# Fitting a minibinder to a KTSC domain-containing protein

An exposed β-strand edge beside a largely nonpolar helix poses a double chemical problem: a binder must replace the water hydrogen-bonded to the strand's backbone while covering the helix with side chains of the right shape. Here that site belongs to a KTSC domain-containing protein from Verrucomicrobiales, and the binder has 90 residues.

Target sequence: MNTKQIHQWRASAAINSDASELALQFTDGTQGVFKNLPPMRLAALVAVLESSQRAFVTLDGSNQPWISNAPNAPGE

Starting binder: SFNVYGPPSEPVDIEKLKEALEERIEELEEALERLDSGDRDVVIIIEGKVGKKEERKIKAVPVKEPQVKKVKRYLEKLLEAFKIILEALQ

Modelled complex:
Amino acid sequence: MNTKQIHQWRASAAINSDASELALQFTDGTQGVFKNLPPMRLAALVAVLESSQRAFVTLDGSNQPWISNAPNAPGE
Amino acid sequence: SFNVYGPPSEPVDIEKLKEALEERIEELEEALERLDSGDRDVVIIIEGKVGKKEERKIKAVPVKEPQVKKVKRYLEKLLEAFKIILEALQ
């Protein structure tokens, strides 16, 4: 499991497609991009990013990314 | 933790979240109104820093005529998505 802290973000609607993307800049200086985001998914991600003091991205063993407001893996 | 595909299960600051959603809804409603009136410089890029609400930037990007229908449809669905999330918090 690999977790990175998000510093900056950019949400853009794709002018040439039905999808949008979310670009992330991490505190370690690396970047990530989530492409082909349906509107509900983009809205949920933006809502988390705008409402959180800290935000993190984690890739689990299934290679499915998720965003949280905690530094640890999503082990409730 | 938040679920990317659904409503927030444990929002950290629900009042701040409601304010952000209301701002996005207002911006999208204005963008759609401008697009319907023939304006092609509509808001489609939002930038921000985590934890720094005052550092958000909104960029208007020209929409080319062949893409107007697709952009309008996407923005309408995005607006509906923000409204659904806001409604779930009330």
């Amino acid at each position: 499991m690999n977790t990175k802290q998000i510093h900056q973000w950019r949400a853009s609607a794709a002018i040439n497609s039905d999808a949008s993307e979310l670009a992330l800049q991490f505190t370690d200086g690396t970047q990530g991009v989530f492409k082909n985001l349906p509107p509900m998914r983009l809205a949920a991600l933006v809502a988390v990013l705008e409402s959180s003091q800290r935000a993190f991205v984690t890739l689990d063993g299934s290679n499915q990314p998720w965003i949280s407001n905690a530094p640890n893996a999503p082990g409730e | 933790s938040f679920n990317v595909y659904g409503p927030p299960s444990e929002p950290v600051d629900i009042e701040k979240l409601k304010e952000a959603l209301e701002e996005r809804i207002e911006e999208l409603e204005e963008a759609l109104e401008r697009l319907d009136s023939g304006d092609r410089d509509v808001v489609i890029i939002i930038e921000g820093k985590v934890g720094k609400k005052e550092e958000r930037k909104i960029k208007a990007v020209p929409v080319k005529e062949p893409q107007v229908k697709k952009v309008k449809r996407y923005l309408e669905k995005l607006l509906e998505a923000f409204k659904i999330i806001l409604e779930a918090l009330q």

Every structure and outcome here is predicted by computer, and none is measured. Each step makes substitutions in the reference, the best binder so far, and is judged against it.

## V4P+P7I

The binder's loop residue Val4 rests on target Leu45, while its Pro7 makes no steady contact. Is predicted binding diminished in the V4P+P7I variant?

No, it is about the same, and the reference stays. Neither new residue holds the target steadily, though binder Val43 gains contact with target Ile15. This end of the binder seems only loosely engaged in this pose.

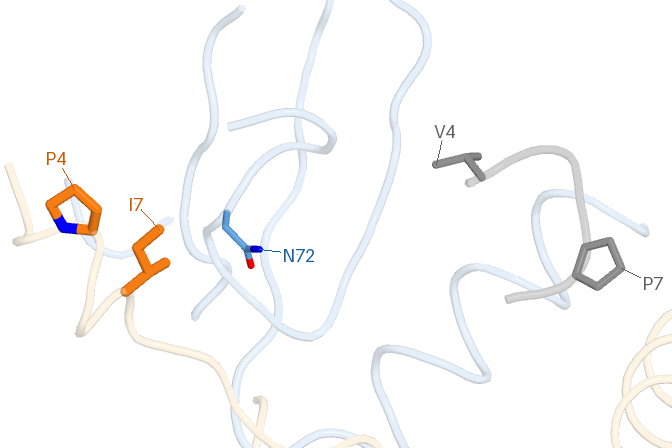
V4P+P7I near target Asn72, with the old binder overlaid on the new pose; in close-ups, old side chains are gray, new ones orange and target residues blue. These views use one predicted model apiece and draw its polar contacts as dashes; the text follows the consensus of the predictions, so the two can differ.

## L17E+E47Q+Y74D+F82L

Binder Leu17 touches target Ala47 and Ser51, Glu47 forms a salt bridge with target Arg10, and Phe82 covers target Ala43 and Val46. Binder Tyr74 lies against target Ala13, Ser20, Pro39 and Leu42, hydrogen-bonding to Ser20 and the Leu37 backbone. If you tried L17E+E47Q+Y74D+F82L, what would you expect?

A large decline in predicted binding, with no reliable pose. Putting carboxylates on mostly nonpolar surfaces is probably costly, but no single substitution can be blamed.

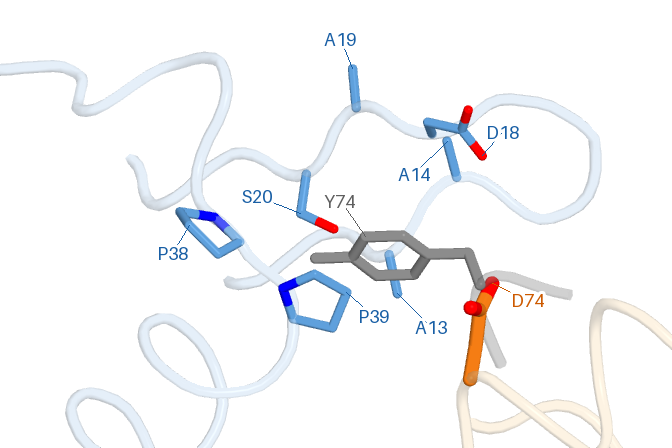
Y74D among target Ala13, Ser20, Pro38 and Pro39.

## E47D+V50A+Y74R+A81L

Besides Glu47 and Tyr74, this step changes binder Val50, which touches target Ile6, Arg54 and Ala55, and Ala81, which meets target Met40. Does E47D+V50A+Y74R+A81L give better predicted affinity than the reference has?

No, far poorer, and the complex cannot be modelled with confidence. Arginine may be a poor substitute for a snugly placed ring, and leucine may crowd target Met40, though these effects cannot be separated.

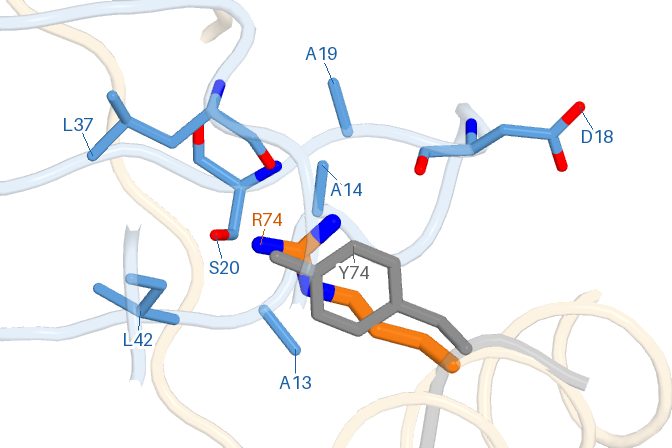
Y74R laid onto the earlier pose, near target Ala13, Ser20, Leu37 and Leu42.

## P7I+I44L

Binder Pro7 has no steady partner, while Ile44 touches target Ala13 and pairs with its backbone. Is predicted binding enhanced by P7I+I44L?

Yes, and this variant becomes the reference. Leu44 keeps both interactions and also reaches target Ile15. Ile7 grazes target Ala70 and Asn72, while binder Tyr74 loses touch with target Leu42. Leucine's different branching may improve the fit, but the credit belongs to the pair.

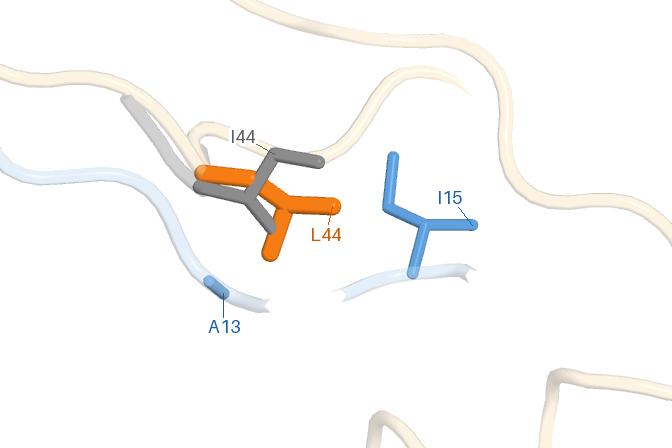
I44L beside target Ala13 and Ile15.

## E10G+I46P+E47K+F82I

Binder Glu10 forms a salt bridge with target Arg54, and Ile46 touches target Trp9 while pairing with the Ala11 backbone. Binder Glu47 lies on target Arg10, and Phe82 on the target helix. Does E10G+I46P+E47K+F82I leave predicted affinity intact?

No, it drops steeply, and no dependable pose emerges. Proline lacks the backbone NH used in strand pairing, and lysine brings positive charge toward target Arg10. Either could contribute, as could the other substitutions.

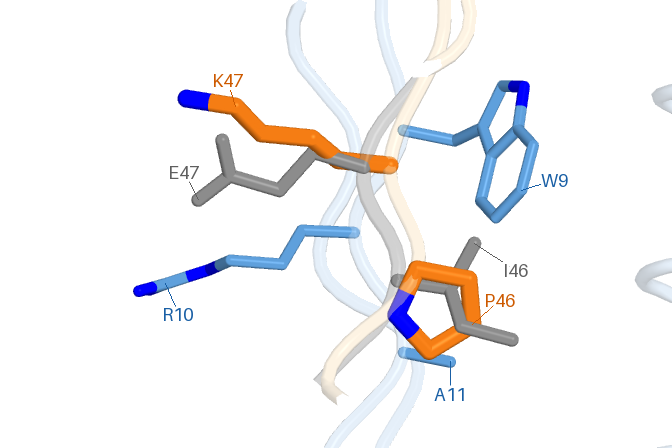
I46P+E47K opposite target Trp9, Arg10 and Ala11.

## R24S

Arg24, on the binder's first helix, lies against target Glu50 and forms a salt bridge with it. Is predicted binding diminished in the R24S variant?

No, it is essentially undiminished, and the reference stands. Ser24 hardly reaches Glu50, but binder Arg56 settles against that glutamate. Binder Leu21 also meets target Ala47, and Ser9 gains a backbone hydrogen bond with target Asn69. These adjustments may offset the lost salt bridge.

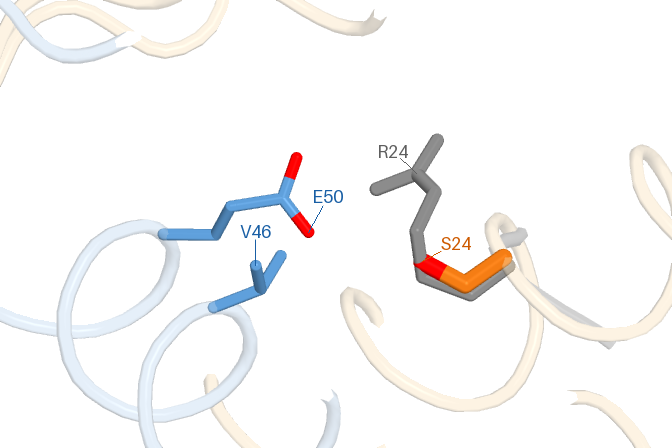
R24S near target Val46 and Glu50.

## S9F+G48Y+Q67W+Y74S

Binder Ser9 brushes target Ala70 and Pro71, and Gln67 brushes target Ile15. Binder Gly48 pairs with the backbone of target Trp9, while Tyr74 hydrogen-bonds to target Ser20 and Leu37. What would you anticipate from S9F+G48Y+Q67W+Y74S?

A large decline in predicted binding, without a trustworthy pose. There may be no room for a ring at position 48, and serine is probably too short to reach Tyr74's partners. Neither explanation is tested alone.

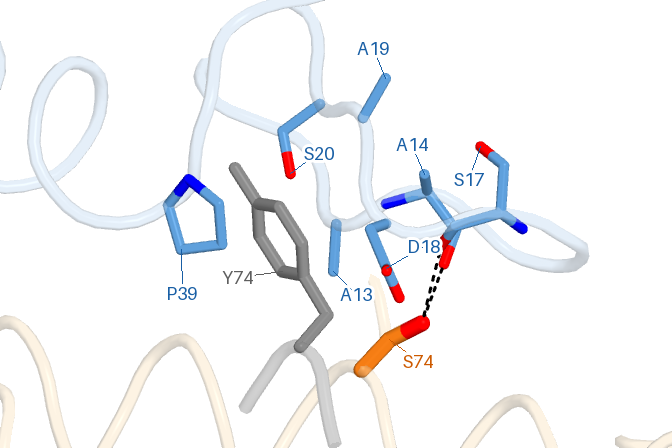
Y74S near target Ala13, Ala19, Ser20 and Pro39.

## P8L

Pro8, in a binder loop, only skims target Asn69 and Ala70. Does P8L give better predicted affinity than the reference has?

Yes, far better, and it is carried forward. Leu8 nestles against target Val48 and Asn69, and the binder's N-terminal segment gains a hold: Val4 meets target Phe34, while Asn3 and Val4 make backbone hydrogen bonds with target Gln64 and Arg41, respectively. A salt bridge from binder Lys70 to target Asp18 disappears. Leucine probably supplies a nonpolar anchor, and removing proline may also free the backbone to settle.

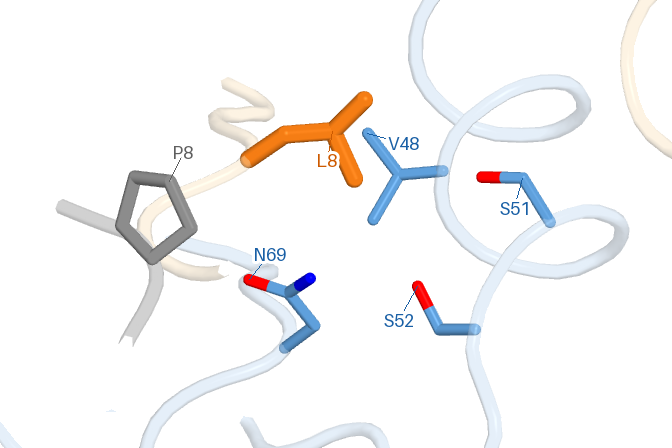
P8L near target Val48, Ser51, Ser52 and Asn69, with the old binder overlaid on the new pose.

## V50G

Binder Val50 sits against target Ile6, Arg54 and Ala55 and pairs with the His7 backbone. Is predicted binding enhanced by V50G?

No, it is essentially unaltered, so the reference is kept. Gly50 retains the backbone bond but loses the packing, and binder Gly51 lets go of target Ser52. The valine side chain apparently adds little at this end of the strand.

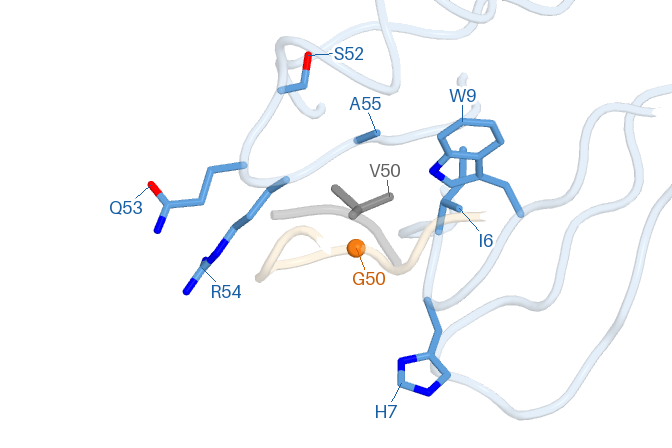
V50G among target Ile6, His7, Arg54 and Ala55.

## V4G

Binder Val4 now contacts target Phe34, Pro65, Trp66 and Ile67, with a backbone hydrogen bond to Arg41. Does V4G leave predicted affinity intact?

No, it drops. Gly4 only grazes target Trp66 and Ile67. Its binder neighbours suffer too: Asn3 and Tyr5 lose target Gln64, and Tyr5 no longer pairs with target Pro65. Glycine likely leaves the nonpolar patch uncovered and makes the segment too flexible.

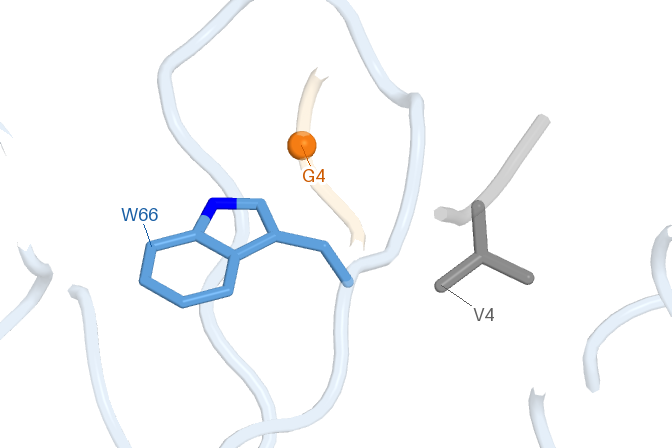
V4G near target Trp66, with the old binder overlaid on the new pose.

## I45L

Ile45, on the binder's second strand, lies across target Arg10 and Ser12. Is predicted binding diminished in the I45L variant?

No, it holds about level, and the reference remains. Leu45 keeps target Ser12 and trades Arg10 for Ile15, while binder Arg24 stops packing against target Glu50. The position seems to accept either shape.

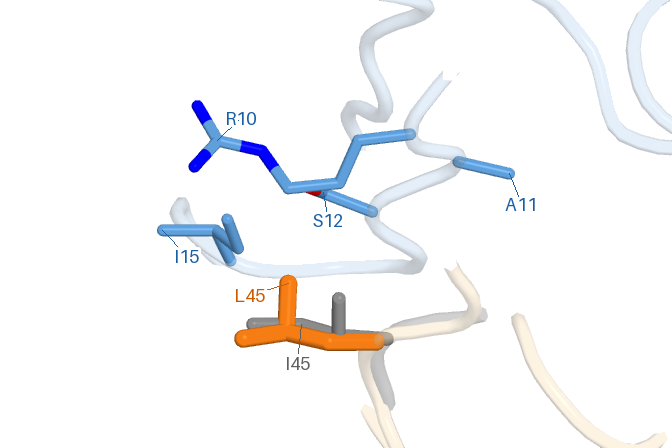
I45L beside target Arg10, Ser12 and Ile15.

## V4P+E30D+S37K+D41N

Binder Val4 covers the patch around target Phe34 and Ile67, whereas binder Glu30, Ser37 and Asp41 have no steady target contacts. If you tried V4P+E30D+S37K+D41N, what would you expect?

An improvement in predicted binding, making this the reference. Pro4 touches target Phe34, Leu45, Pro65 and Ile67 and keeps the bond to Arg41. Binder Asn3 gains target Leu37 and Arg41, and Arg56 gains target Trp9. Proline may stiffen a segment that is now docked, which would explain why V4P+P7I makes no difference before Leu8 arrives. The other substitutions still make no steady contact but could help indirectly.

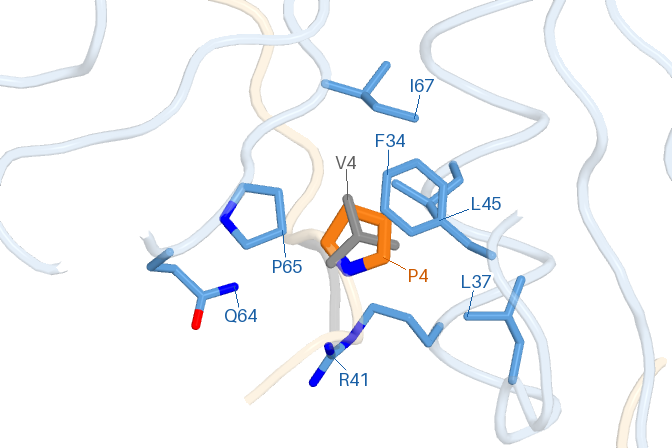
V4P among target Phe34, Arg41, Leu45, Pro65 and Ile67.

## L8V

Binder Leu8 rests on target Val48. Does L8V give better predicted affinity than the reference has?

No, poorer. Val8 scarcely reaches target Val48 and Asn69, and binder Arg56 loses target Trp9. Since both valine and proline fare worse than leucine, reach appears to matter here as well as nonpolar character.

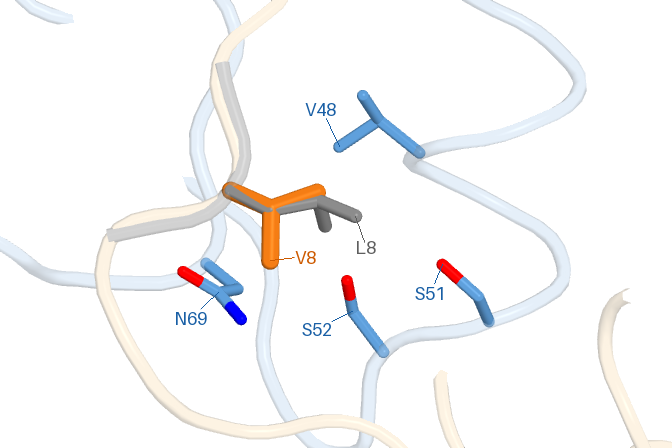
L8V near target Val48, Ser51 and Asn69.

## P4A+V50E+R56L+Y74F

Binder Pro4 occupies the target's Phe34 patch, Val50 touches target Ile6, Arg54 and Ala55, and Arg56 meets target Trp9 and forms a salt bridge with Glu50. Binder Tyr74 hydrogen-bonds to target Ser20 and Leu37. Is predicted binding enhanced by P4A+V50E+R56L+Y74F?

No, it is greatly diminished. Ala4 keeps only target Phe34 and Pro65, Leu56 has no steady contact, and Phe74 still packs but cannot make tyrosine's hydrogen bonds. The binder's new Glu50 hydrogen-bonds to target Gln5, while its Glu10 loses the salt bridge to target Arg54. The losses probably add up.

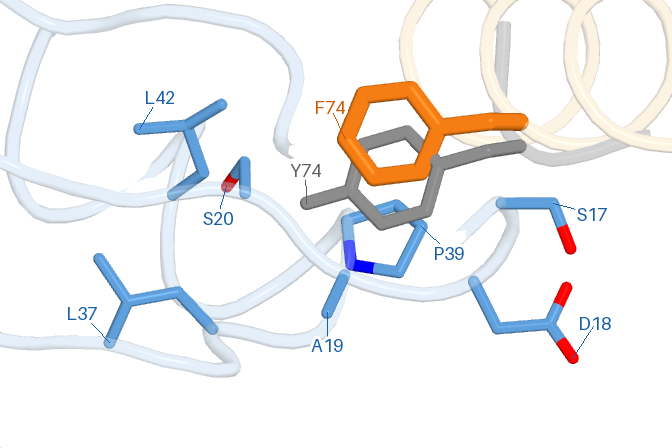
Y74F among target Ala19, Ser20, Leu37, Pro39 and Leu42.

## I46N

Binder Ile46 leans on target Trp9 and pairs with the Ala11 backbone. Does I46N leave predicted affinity intact?

No, it falls. Asn46 preserves both contacts, although binder Arg56 stops packing against target Trp9 and Glu50. The local contacts explain little; plausibly, a polar amide pays to shed water beside the tryptophan ring.

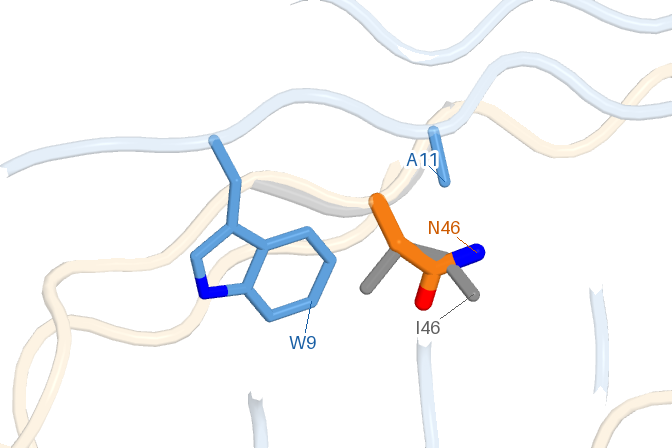
I46N beside target Trp9 and Ala11.

## S1I+Y5L+K77I+F82I

Binder Ser1 brushes target Gln64 and Pro65. Binder Tyr5 contacts target Arg41, Gln64 and Trp66 and pairs with the backbones of Pro65 and Ile67. Binder Lys77 touches target Pro39, and Phe82 covers target Ala43 and Val46. Is predicted binding diminished in the S1I+Y5L+K77I+F82I variant?

Yes, greatly. Leu5 loses the pairing and merely skims target Ala44 and Val48, Ile1 has no steady contact, and binder Asn3 loses its hold. Ile77 keeps target Pro39, but Ile82 misses target Val46. Displacement of the N-terminal segment is a likely cause, though no substitution is isolated.

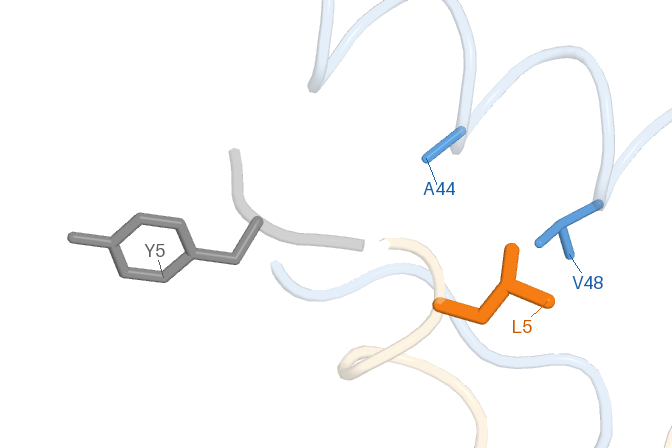
Y5L near target Ala44 and Val48, with the old binder overlaid on the new pose.

## The resulting design

The best design carries V4P+P7I+P8L+E30D+S37K+D41N+I44L. It is predicted to bind far better than the starting binder, with a confidently modelled interface.

Its sequence: SFNPYGILSEPVDIEKLKEALEERIEELEDALERLDKGDRNVVLIIEGKVGKKEERKIKAVPVKEPQVKKVKRYLEKLLEAFKIILEALQ

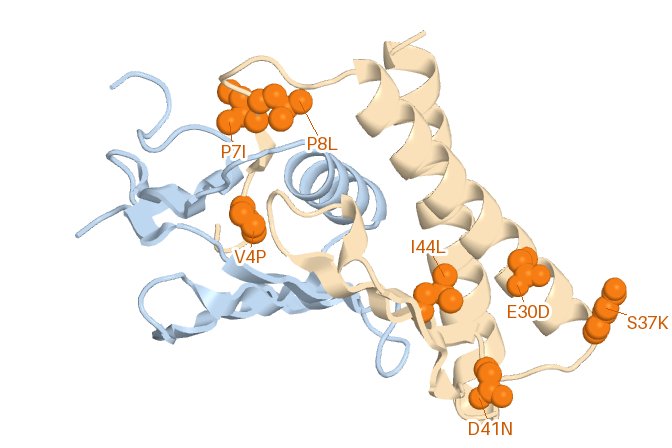
The whole final complex, with the target pale blue, the binder pale orange and side chains that differ from the start as orange spheres.

## What this target wants from a binder

The predictions favor backbone pairing with both target strands: binder Leu44, Ile46, Gly48 and Val50 run along target His7 to Ala13, while binder Tyr5 and Ile7 pair with target Pro65 to Ile67. The clearest side-chain preferences are leucine at binder position 8, long enough to reach target Val48, a compact nonpolar residue such as proline or valine at 4, and isoleucine over asparagine at 46.

Binder Leu78, Ala81, Phe82, Ile84 and Ile85 cover the target helix with nonpolar side chains. Tyr5, Tyr74 and Phe82 look worth keeping, although they are only ever replaced alongside other residues. Binder positions 24, 45 and 50 tolerate the single substitutions tried.

The predictions disfavor glycine at binder position 4, shorter side chains at 8 and a polar amide at 46. Less certainly, they argue against proline in the middle of the paired strand and new charges on the target's nonpolar surfaces.